The target is a bacterial purine nucleoside phosphorylase.

Target sequence: MVAIQRWRSYTNGNLPELFRFRLFEEFTELEHGISTRHSEKKLKPTAHVQAAQPHGNRFAVITAAQSPWIVPEVDALLTDQSDICLRIGTSDCVPLIVYDPIIKRGGVIHAGTKGTTQQILMNVLKKFKAQNVWLGIGPAVGHECYNGIDLQHENILQAKAGGVPLQQIEVMRWCTRCQSDTFFSHRAGDRENFGTYFRLVKS

Starting minibinder: MKLNENQYYVIAEFNLYNFKRGKMSFEEVLEELKKVLKSIKNRRRRRRVRRIFLRAFYEIIKDDKLYRKFKRELK

Modelled complex:
């Protein structure tokens, strides 16, 4: 086991640097996590590639670090290359991590209301054999704080319809508005985003 | 077998929403979740997953009569 700990550099006072899905812990080539309002400032500079996130359903496949760090017109980033750190930002929208350990491909997805309605997850799944995909669904605004709309659940439905087995899905069931001490929330008045990070490492 | 609590909740959530939307009967959901419990060999872990399924039912269906029936029959 090789622990590359560059995302732990900020902890002062025993706060976690990142929340991680247990779903992925057996995939030693995968580093991933979801930042907090407290850790994001130190973690964001570690990202090599970010999405512009215009709230659409398009994605990019990243084969090398590019000169511009922000990819226009996409809400999701995928890679099968080592040592490229992908980031998307959210504050109430649903962050997703997808990973296929057979082909060693995965990435991060920003799924807001519009992107979910336009089925960004289903678009991304076209690059995979969905049966082999593990899906992490991160904190987002909960249905009680968003007019009864449950975007996390809608993405569960789309994942299952796309062929992702239910036992390969994990959800961090935190409402970002209710947990605004931990996560940024647009509905709570924040202007900032917390980050969702994905990187493949050489073992 | 090595699923975490959040993954078990997802399984329950999917089936319970199918019931709520009329795509599965109460008996069909009960049978699916019983199959999951039966696949868990460790008794302590099986009881923990049963509690997760009960919590999911309570939170999603919000019907006290159906909850008592579900709790009684989910073994």
């Amino acid at each position: 086991m090789v622990a590359i700990q560059r995302w732990r550099s900020y902890t002062n006072g025993n706060l976690p640097e990142l929340f991680r899905f247990r779903l992925f812990e057996e995939f030693t080539e995968l580093e991933h996590g979801i930042s907090t309002r407290h850790s994001e400032k130190k973690l964001k500079p570690t990202a090599h590639v970010q999405a512009a996130q215009p709230h659409g359903n398009r994605f990019a496949v990243i084969t090398a670090a590019q000169s511009p760090w922000i990819v226009p017109e996409v809400d999701a980033l995928l890679t099968d290359q080592s040592d490229i750190c992908l980031r998307i930002g959210t504050s109430d929208c649903v962050p997703l991590i997808v990973y296929d350990p057979i082909i060693k491909r995965g990435g991060v997805i920003h799924a807001g209301t519009k992107g979910t309605t336009q089925q960004i997850l289903m678009n991304v799944l076209k690059k995979f054999k969905a049966q082999n995909v593990w899906l992490g669904i991160g904190p987002a605004v909960g249905h009680e704080c968003y007019n009864g709309i449950d975007l996390q659940h809608e993405n569960i439905l789309q994942a299952k319809a796309g062929g992702v087995p239910l036992q390969q899905i994990e959800v961090m069931r935190w409402c970002t508005r209710c947990q605004s001490d931990t996560f940024f929330s647009h509905r709570a008045g924040d202007r900032e985003n917390f980050g969702t990070y994905f990187r493949l490492v050489k073992s | 077998m090595k699923l975490n609590e959040n993954q078990y909740y997802v399984i329950a959530e999917f089936n319970l929403y199918n019931f709520k939307r009329g795509k599965m009967s109460f008996e069909e959901v009960l049978e699916e979740l019983k199959k999951v419990l039966k696949s868990i060999k460790n008794r302590r872990r099986r009881r923990r997953v049963r509690r997760i399924f009960l919590r999911a039912f309570y939170e999603i269906i919000k019907d006290d009569k159906l909850y008592r029936k579900f709790k009684r029959e989910l073994k």

Every structure and outcome here is a computer prediction, and none has been measured.

We begin with N6R and Y9F in the binder, a pair the calculation strongly disfavors. Both sit in the first helix, where Asn6 grazes the target's Glu170 and Val171, and Tyr9 rests against its Arg173. One mutation adds a long, charged side chain and the other removes a hydroxyl. The mutant has no reliable placement, so we cannot say which matters, and the starting design remains the incumbent.

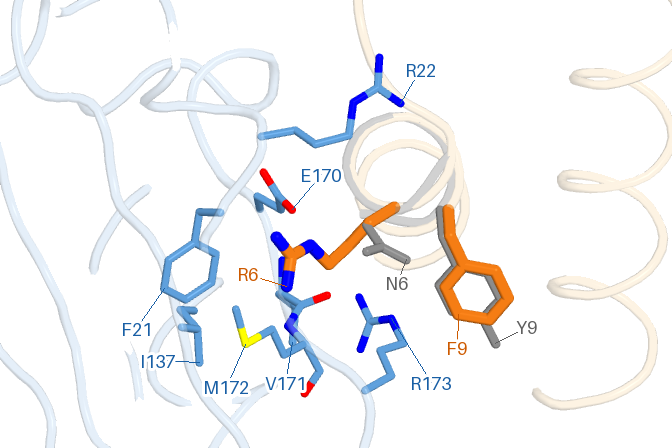
N6R and Y9F are overlaid on the earlier pose near target Glu170, Val171 and Arg173, with old side chains gray, new ones orange and target residues blue. Each close-up shows one of several predicted models, with close polar atoms joined by dashes; the discussion ignores those that don't recur across predictions.

Now take N4M with N18E, which is strongly favored. In the binder's opening loop, Asn4 only brushes the target's Arg22, Leu23 and Glu170, whereas Met4 packs against Arg22 and Leu23. A flexible, greasy side chain plausibly suits leucine and the hydrocarbon stem of arginine. In the helix, position 18 goes from no stable contact to a light touch on target Leu157. The binder's Asn6 also gains a hydrogen bond to the Val171 backbone, and its Gln7 settles against Gln167. Methionine is the likelier contributor, though it is not tested alone. Both mutations carry forward in the new incumbent.

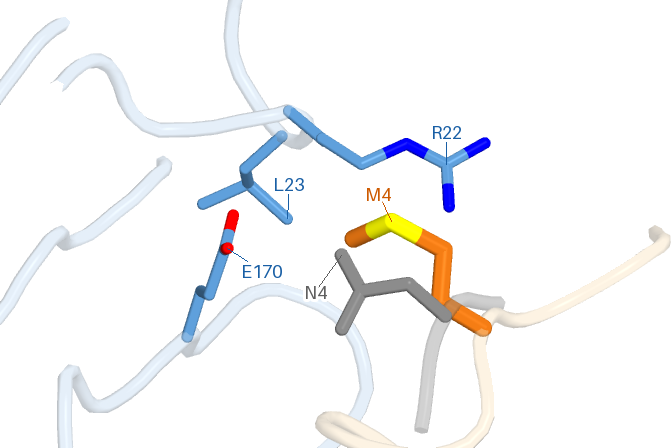
N4M is shown with target Arg22, Leu23 and Glu170.

Next comes Q7R with E18Q, and the calculation disfavors it. The binder's Gln7 normally lies against target Leu23 and Gln167 and hydrogen bonds to the Gln167 backbone. In the mutant the binder sits differently: Arg7 forms a salt bridge with Glu154 and packs against Leu157, while Gln18 skims Ile169 and Arg173. The new salt bridge apparently does not repay the loss of the original arrangement.

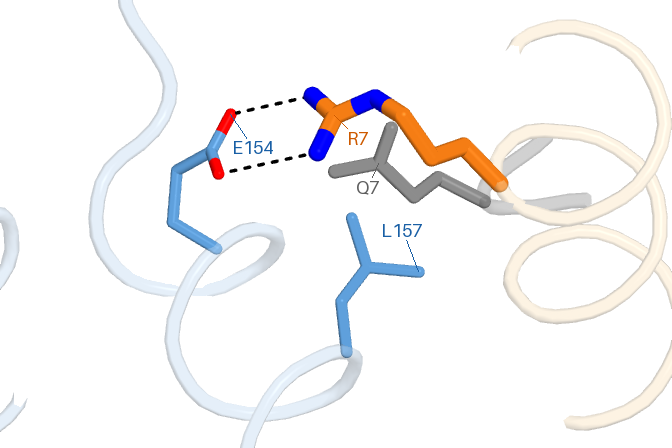
Q7R is shown near target Glu154 and Leu157, with the old binder overlaid on the new pose.

Y9Q together with V10A is heavily disfavored. Gln9 loses the tyrosine's contact with target Arg173. The binder's Val10 sits against Ile156 and Ile169, but alanine only grazes Leu166, Gln167 and Ile169. Binder residues Ile11 and Phe14 pick up some packing, while Met4 loses Leu23 and Asn6 loses its backbone hydrogen bond. Smaller side chains here seem to unsettle the wider interface.

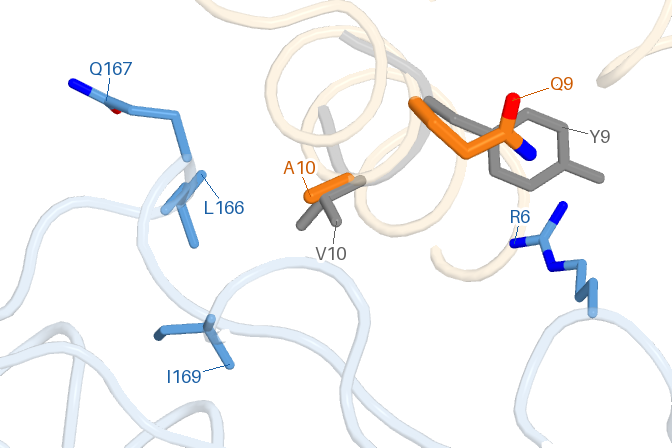
V10A and Y9Q are shown with target Leu166, Gln167 and Ile169, the old binder overlaid on the new pose.

The calculation also strongly disfavors N6S with E13Q. Ser6 barely reaches the target strand where Asn6 packs on Glu170 and bonds to the Val171 backbone. Further along the binder's helix, Glu13 packs against and hydrogen bonds to target His153, and forms a salt bridge with Arg173. Gln13 keeps only the hydrogen bond. Neutralizing this position removes a like-charge encounter with target Asp150, but that relief appears too small to offset the losses.

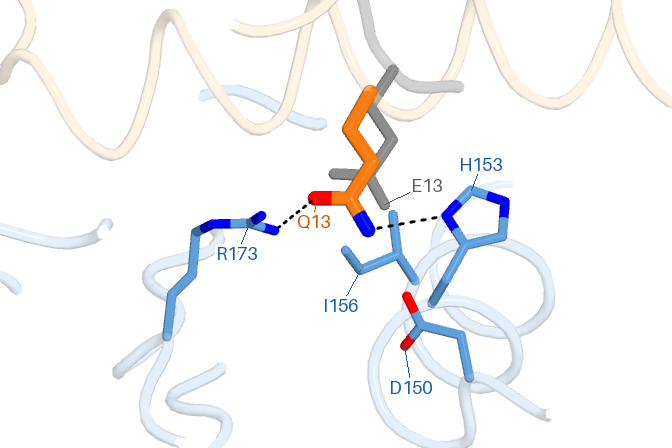
E13Q is shown among target Asp150, His153, Ile156 and Arg173.

At the same positions, N6T with E13L is disfavored, though less severely. Thr6 preserves both the Glu170 packing and the Val171 hydrogen bond, which may explain the smaller setback. Leu13 leans on target Arg173 but offers no salt bridge and loses His153. Despite extra packing by the binder's Val10 and Phe14, the result suggests that glutamate's polar contacts are worth keeping.

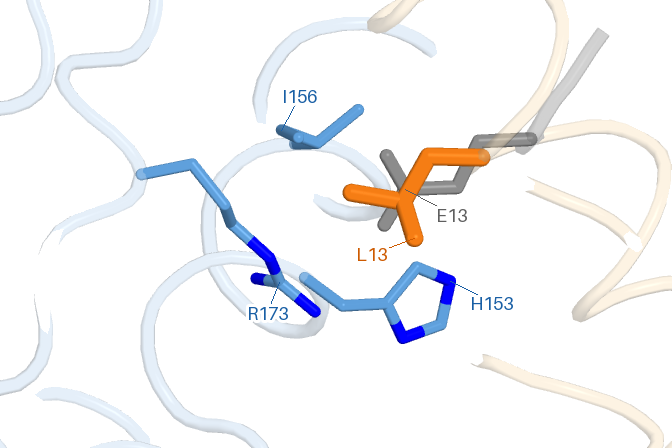
E13L is shown with target His153, Ile156 and Arg173.

With M4D and R21K, we get a strongly disfavored mutant. Binder position 21 just touches target Leu157 as either arginine or lysine. The visible change is at position 4, where aspartate holds no steady contact in place of methionine's packing on Arg22 and Leu23. Even beside an arginine, reach and nonpolar surface seem more useful than negative charge.

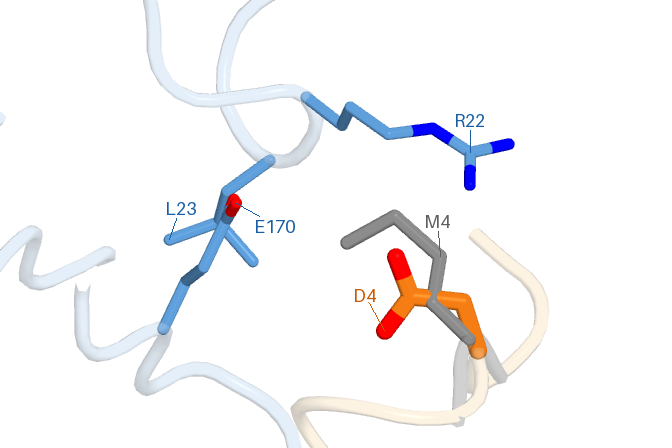
M4D is shown beside target Arg22, Leu23 and Glu170.

L3K paired with R21Q is disfavored by a wide margin. Leu3, in the binder's opening loop, packs against target Gln167, and Arg21 has only its glancing contact with Leu157. Lysine puts a charge where a nonpolar group was, but the model cannot place this mutant with confidence, so the cause stays open.

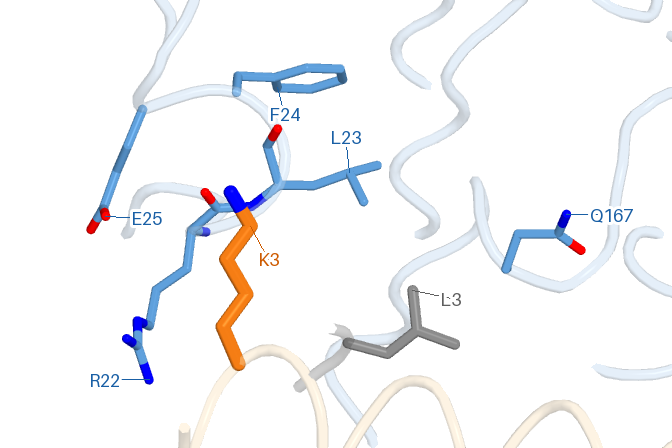
L3K is overlaid on the earlier pose near target Arg22, Leu23 and Gln167.

Consider M4F with F14E, which the calculation strongly disfavors. The binder's Phe14 lies across target Leu157, Leu166 and Lys160. Glutamate might in principle pair with the lysine, but it would bring charge against two leucines. At position 4, a rigid ring replaces the flexible methionine. No dependable pose emerges, and either change could be responsible.

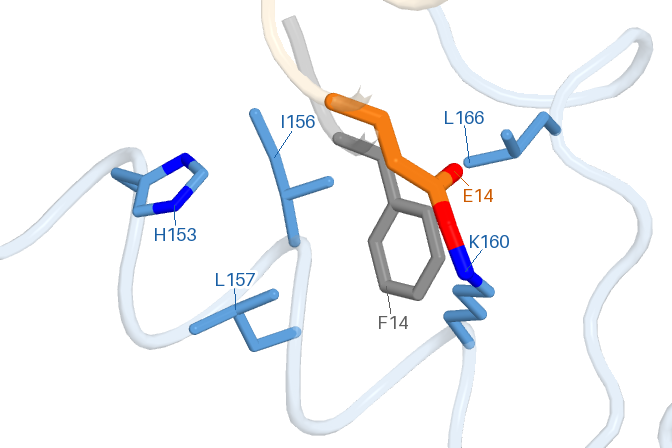
F14E is shown with target Leu157, Lys160 and Leu166.

M4E with Y17D is likewise strongly disfavored. The incumbent uses Met4 to cover target Arg22 and Leu23, and Tyr17, in its first helix, to pack against His153. Both become acids, and the binder's position becomes uncertain. Losing two packing surfaces at once is a reasonable explanation.

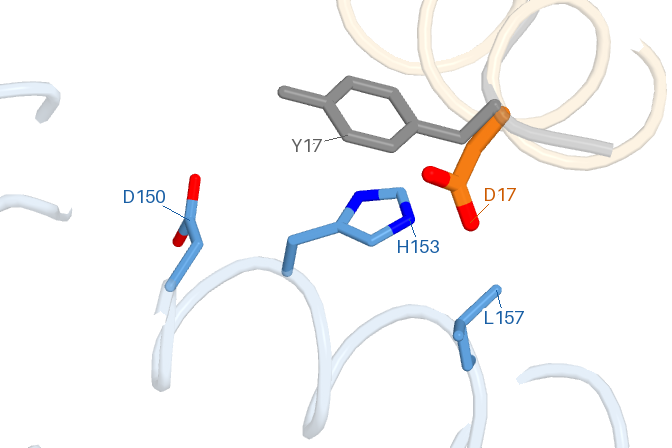
Y17D is overlaid on the earlier pose near target Asp150, His153 and Leu157.

For Y9R with F14S, the calculation is again sharply unfavorable. Arg9 would put a positive charge where tyrosine meets target Arg173, and serine is probably too small to cover Leu157 and Leu166 as Phe14 does. These are inferences from the incumbent, since the mutant yields no trustworthy pose.

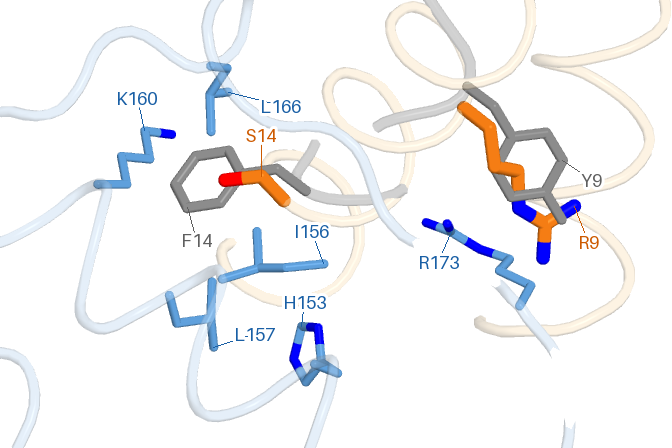
F14S and Y9R are shown with target Leu157, Lys160, Leu166 and Arg173.

N6K and F14M together are strongly disfavored. Lysine replaces the short asparagine that bonds to the target's Val171 backbone. Methionine keeps position 14 hydrophobic but gives up the flat ring against the leucines. With no settled pose, and with position 6 changed too, we cannot conclude that methionine alone would be a problem.

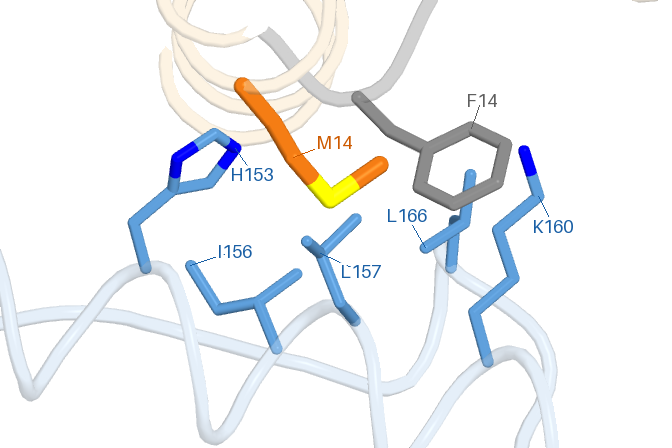
F14M is shown against target Leu157, Lys160 and Leu166.

Now L3A with R21Q, which the calculation disfavors heavily. Alanine removes most of the side chain that meets target Gln167, and the binder cannot be placed reliably. It is tempting to call Leu3 essential, but both Leu3 mutants also carry R21Q. Arg21's faint contact with target Leu157 would not explain such a drop, yet that does not rule out a role for it.

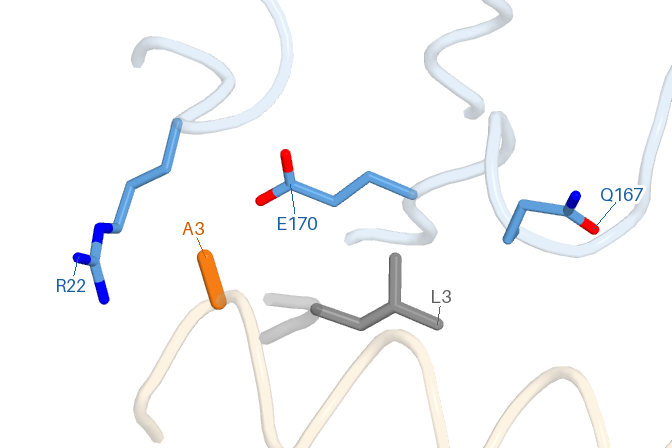
L3A is overlaid on the earlier pose near target Arg22, Gln167 and Glu170.

V10F combined with F14Q is strongly disfavored as well. Phenylalanine may crowd the space that Val10 fills against target Ile156 and Ile169, while glutamine brings a polar amide to the leucines under Phe14. Both changes alter the hydrophobic middle of the interface, and the model finds no convincing arrangement.

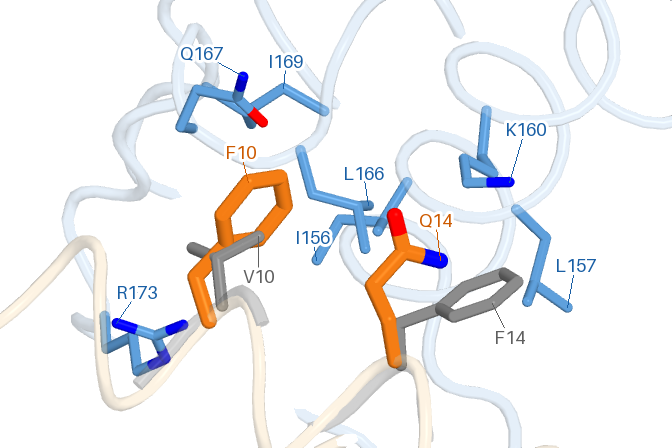
F14Q and V10F are overlaid on the earlier pose near target Ile156, Leu157, Leu166 and Ile169.

Q7R returns, this time with I40V, and is strongly disfavored, with no credible pose. Ile40 sits in a binder loop without any lasting target contact. Suspicion therefore falls on replacing Gln7, which fits between target Leu23 and Gln167, although an effect of valine on the binder's own fold remains possible.

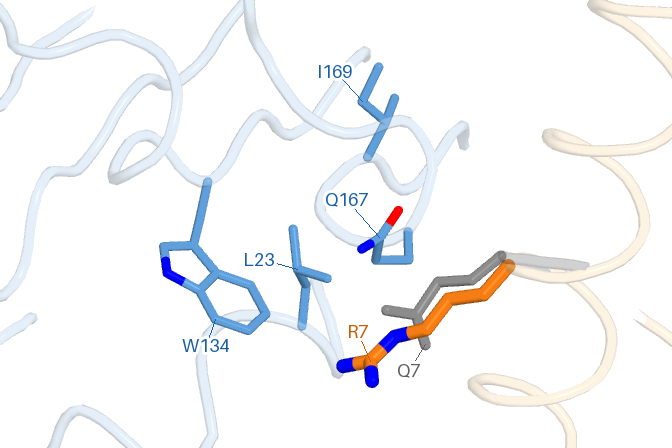
Q7R is overlaid on the earlier pose among target Leu23, Trp134, Gln167 and Ile169.

Then we have M1R with F14Y, and the calculation favors this mutant. At the binder's tip, Met1 makes no stable contact, whereas Arg1 packs against target Glu26 and Trp134 and forms a salt bridge with Glu26. Arginine suits such a site, offering charge to the acid and a broad surface to the ring. Tyr14 retains phenylalanine's contacts with Leu157, Lys160 and Leu166. The new contacts point to Arg1, but the two mutations are not separated, and both enter the incumbent.

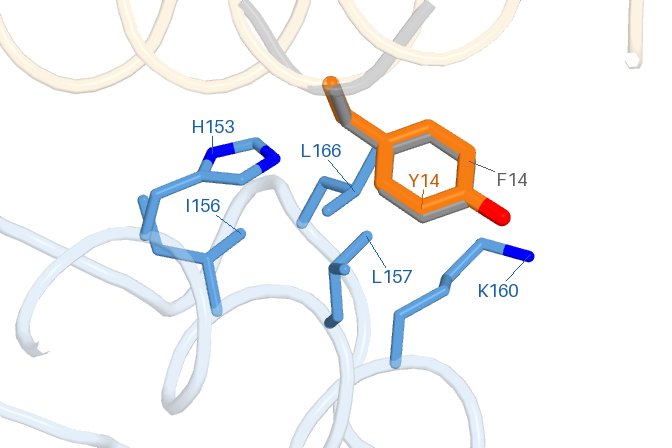
F14Y is shown with target Leu157, Lys160 and Leu166.

That mutant is the best design overall, carrying M1R, N4M, F14Y and N18E. The calculation strongly favors it over the start, and its interface is predicted with confidence.

Final sequence: RKLMENQYYVIAEYNLYEFKRGKMSFEEVLEELKKVLKSIKNRRRRRRVRRIFLRAFYEIIKDDKLYRKFKRELK

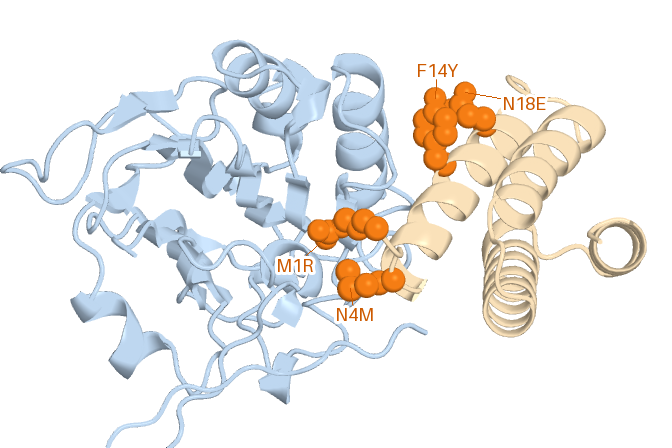
The final complex has the target in pale blue, the binder in pale orange and the side chains that differ from the start as orange spheres.

So what does this target want? The predictions favor an interface carried by the binder's opening loop and first helix. In the loop, they favor arginine at position 1 for target Glu26 and Trp134, leucine at 3 against Gln167, and flexible, nonpolar methionine at 4 over Arg22 and Leu23.

In the helix, they favor polar side chains that reach the target's backbone: asparagine, or perhaps threonine, at 6 for Val171, and glutamine at 7 for Gln167. The hydrophobic center takes valine at 10 against Ile156 and Ile169, Ile11 beside Leu166, and an aromatic ring at 14 across Leu157, Lys160 and Leu166. Glutamate at 13 links His153 and Arg173, with tyrosines at 9 and 17 packing on those same two residues.

The predictions argue against acids at position 4, long positive side chains at 6 or 7, resizing Val10, neutralizing Glu13, and giving up the rings at 9, 14 or 17. Because every mutant changes two residues, these preferences are firmer as a pattern than at any single position.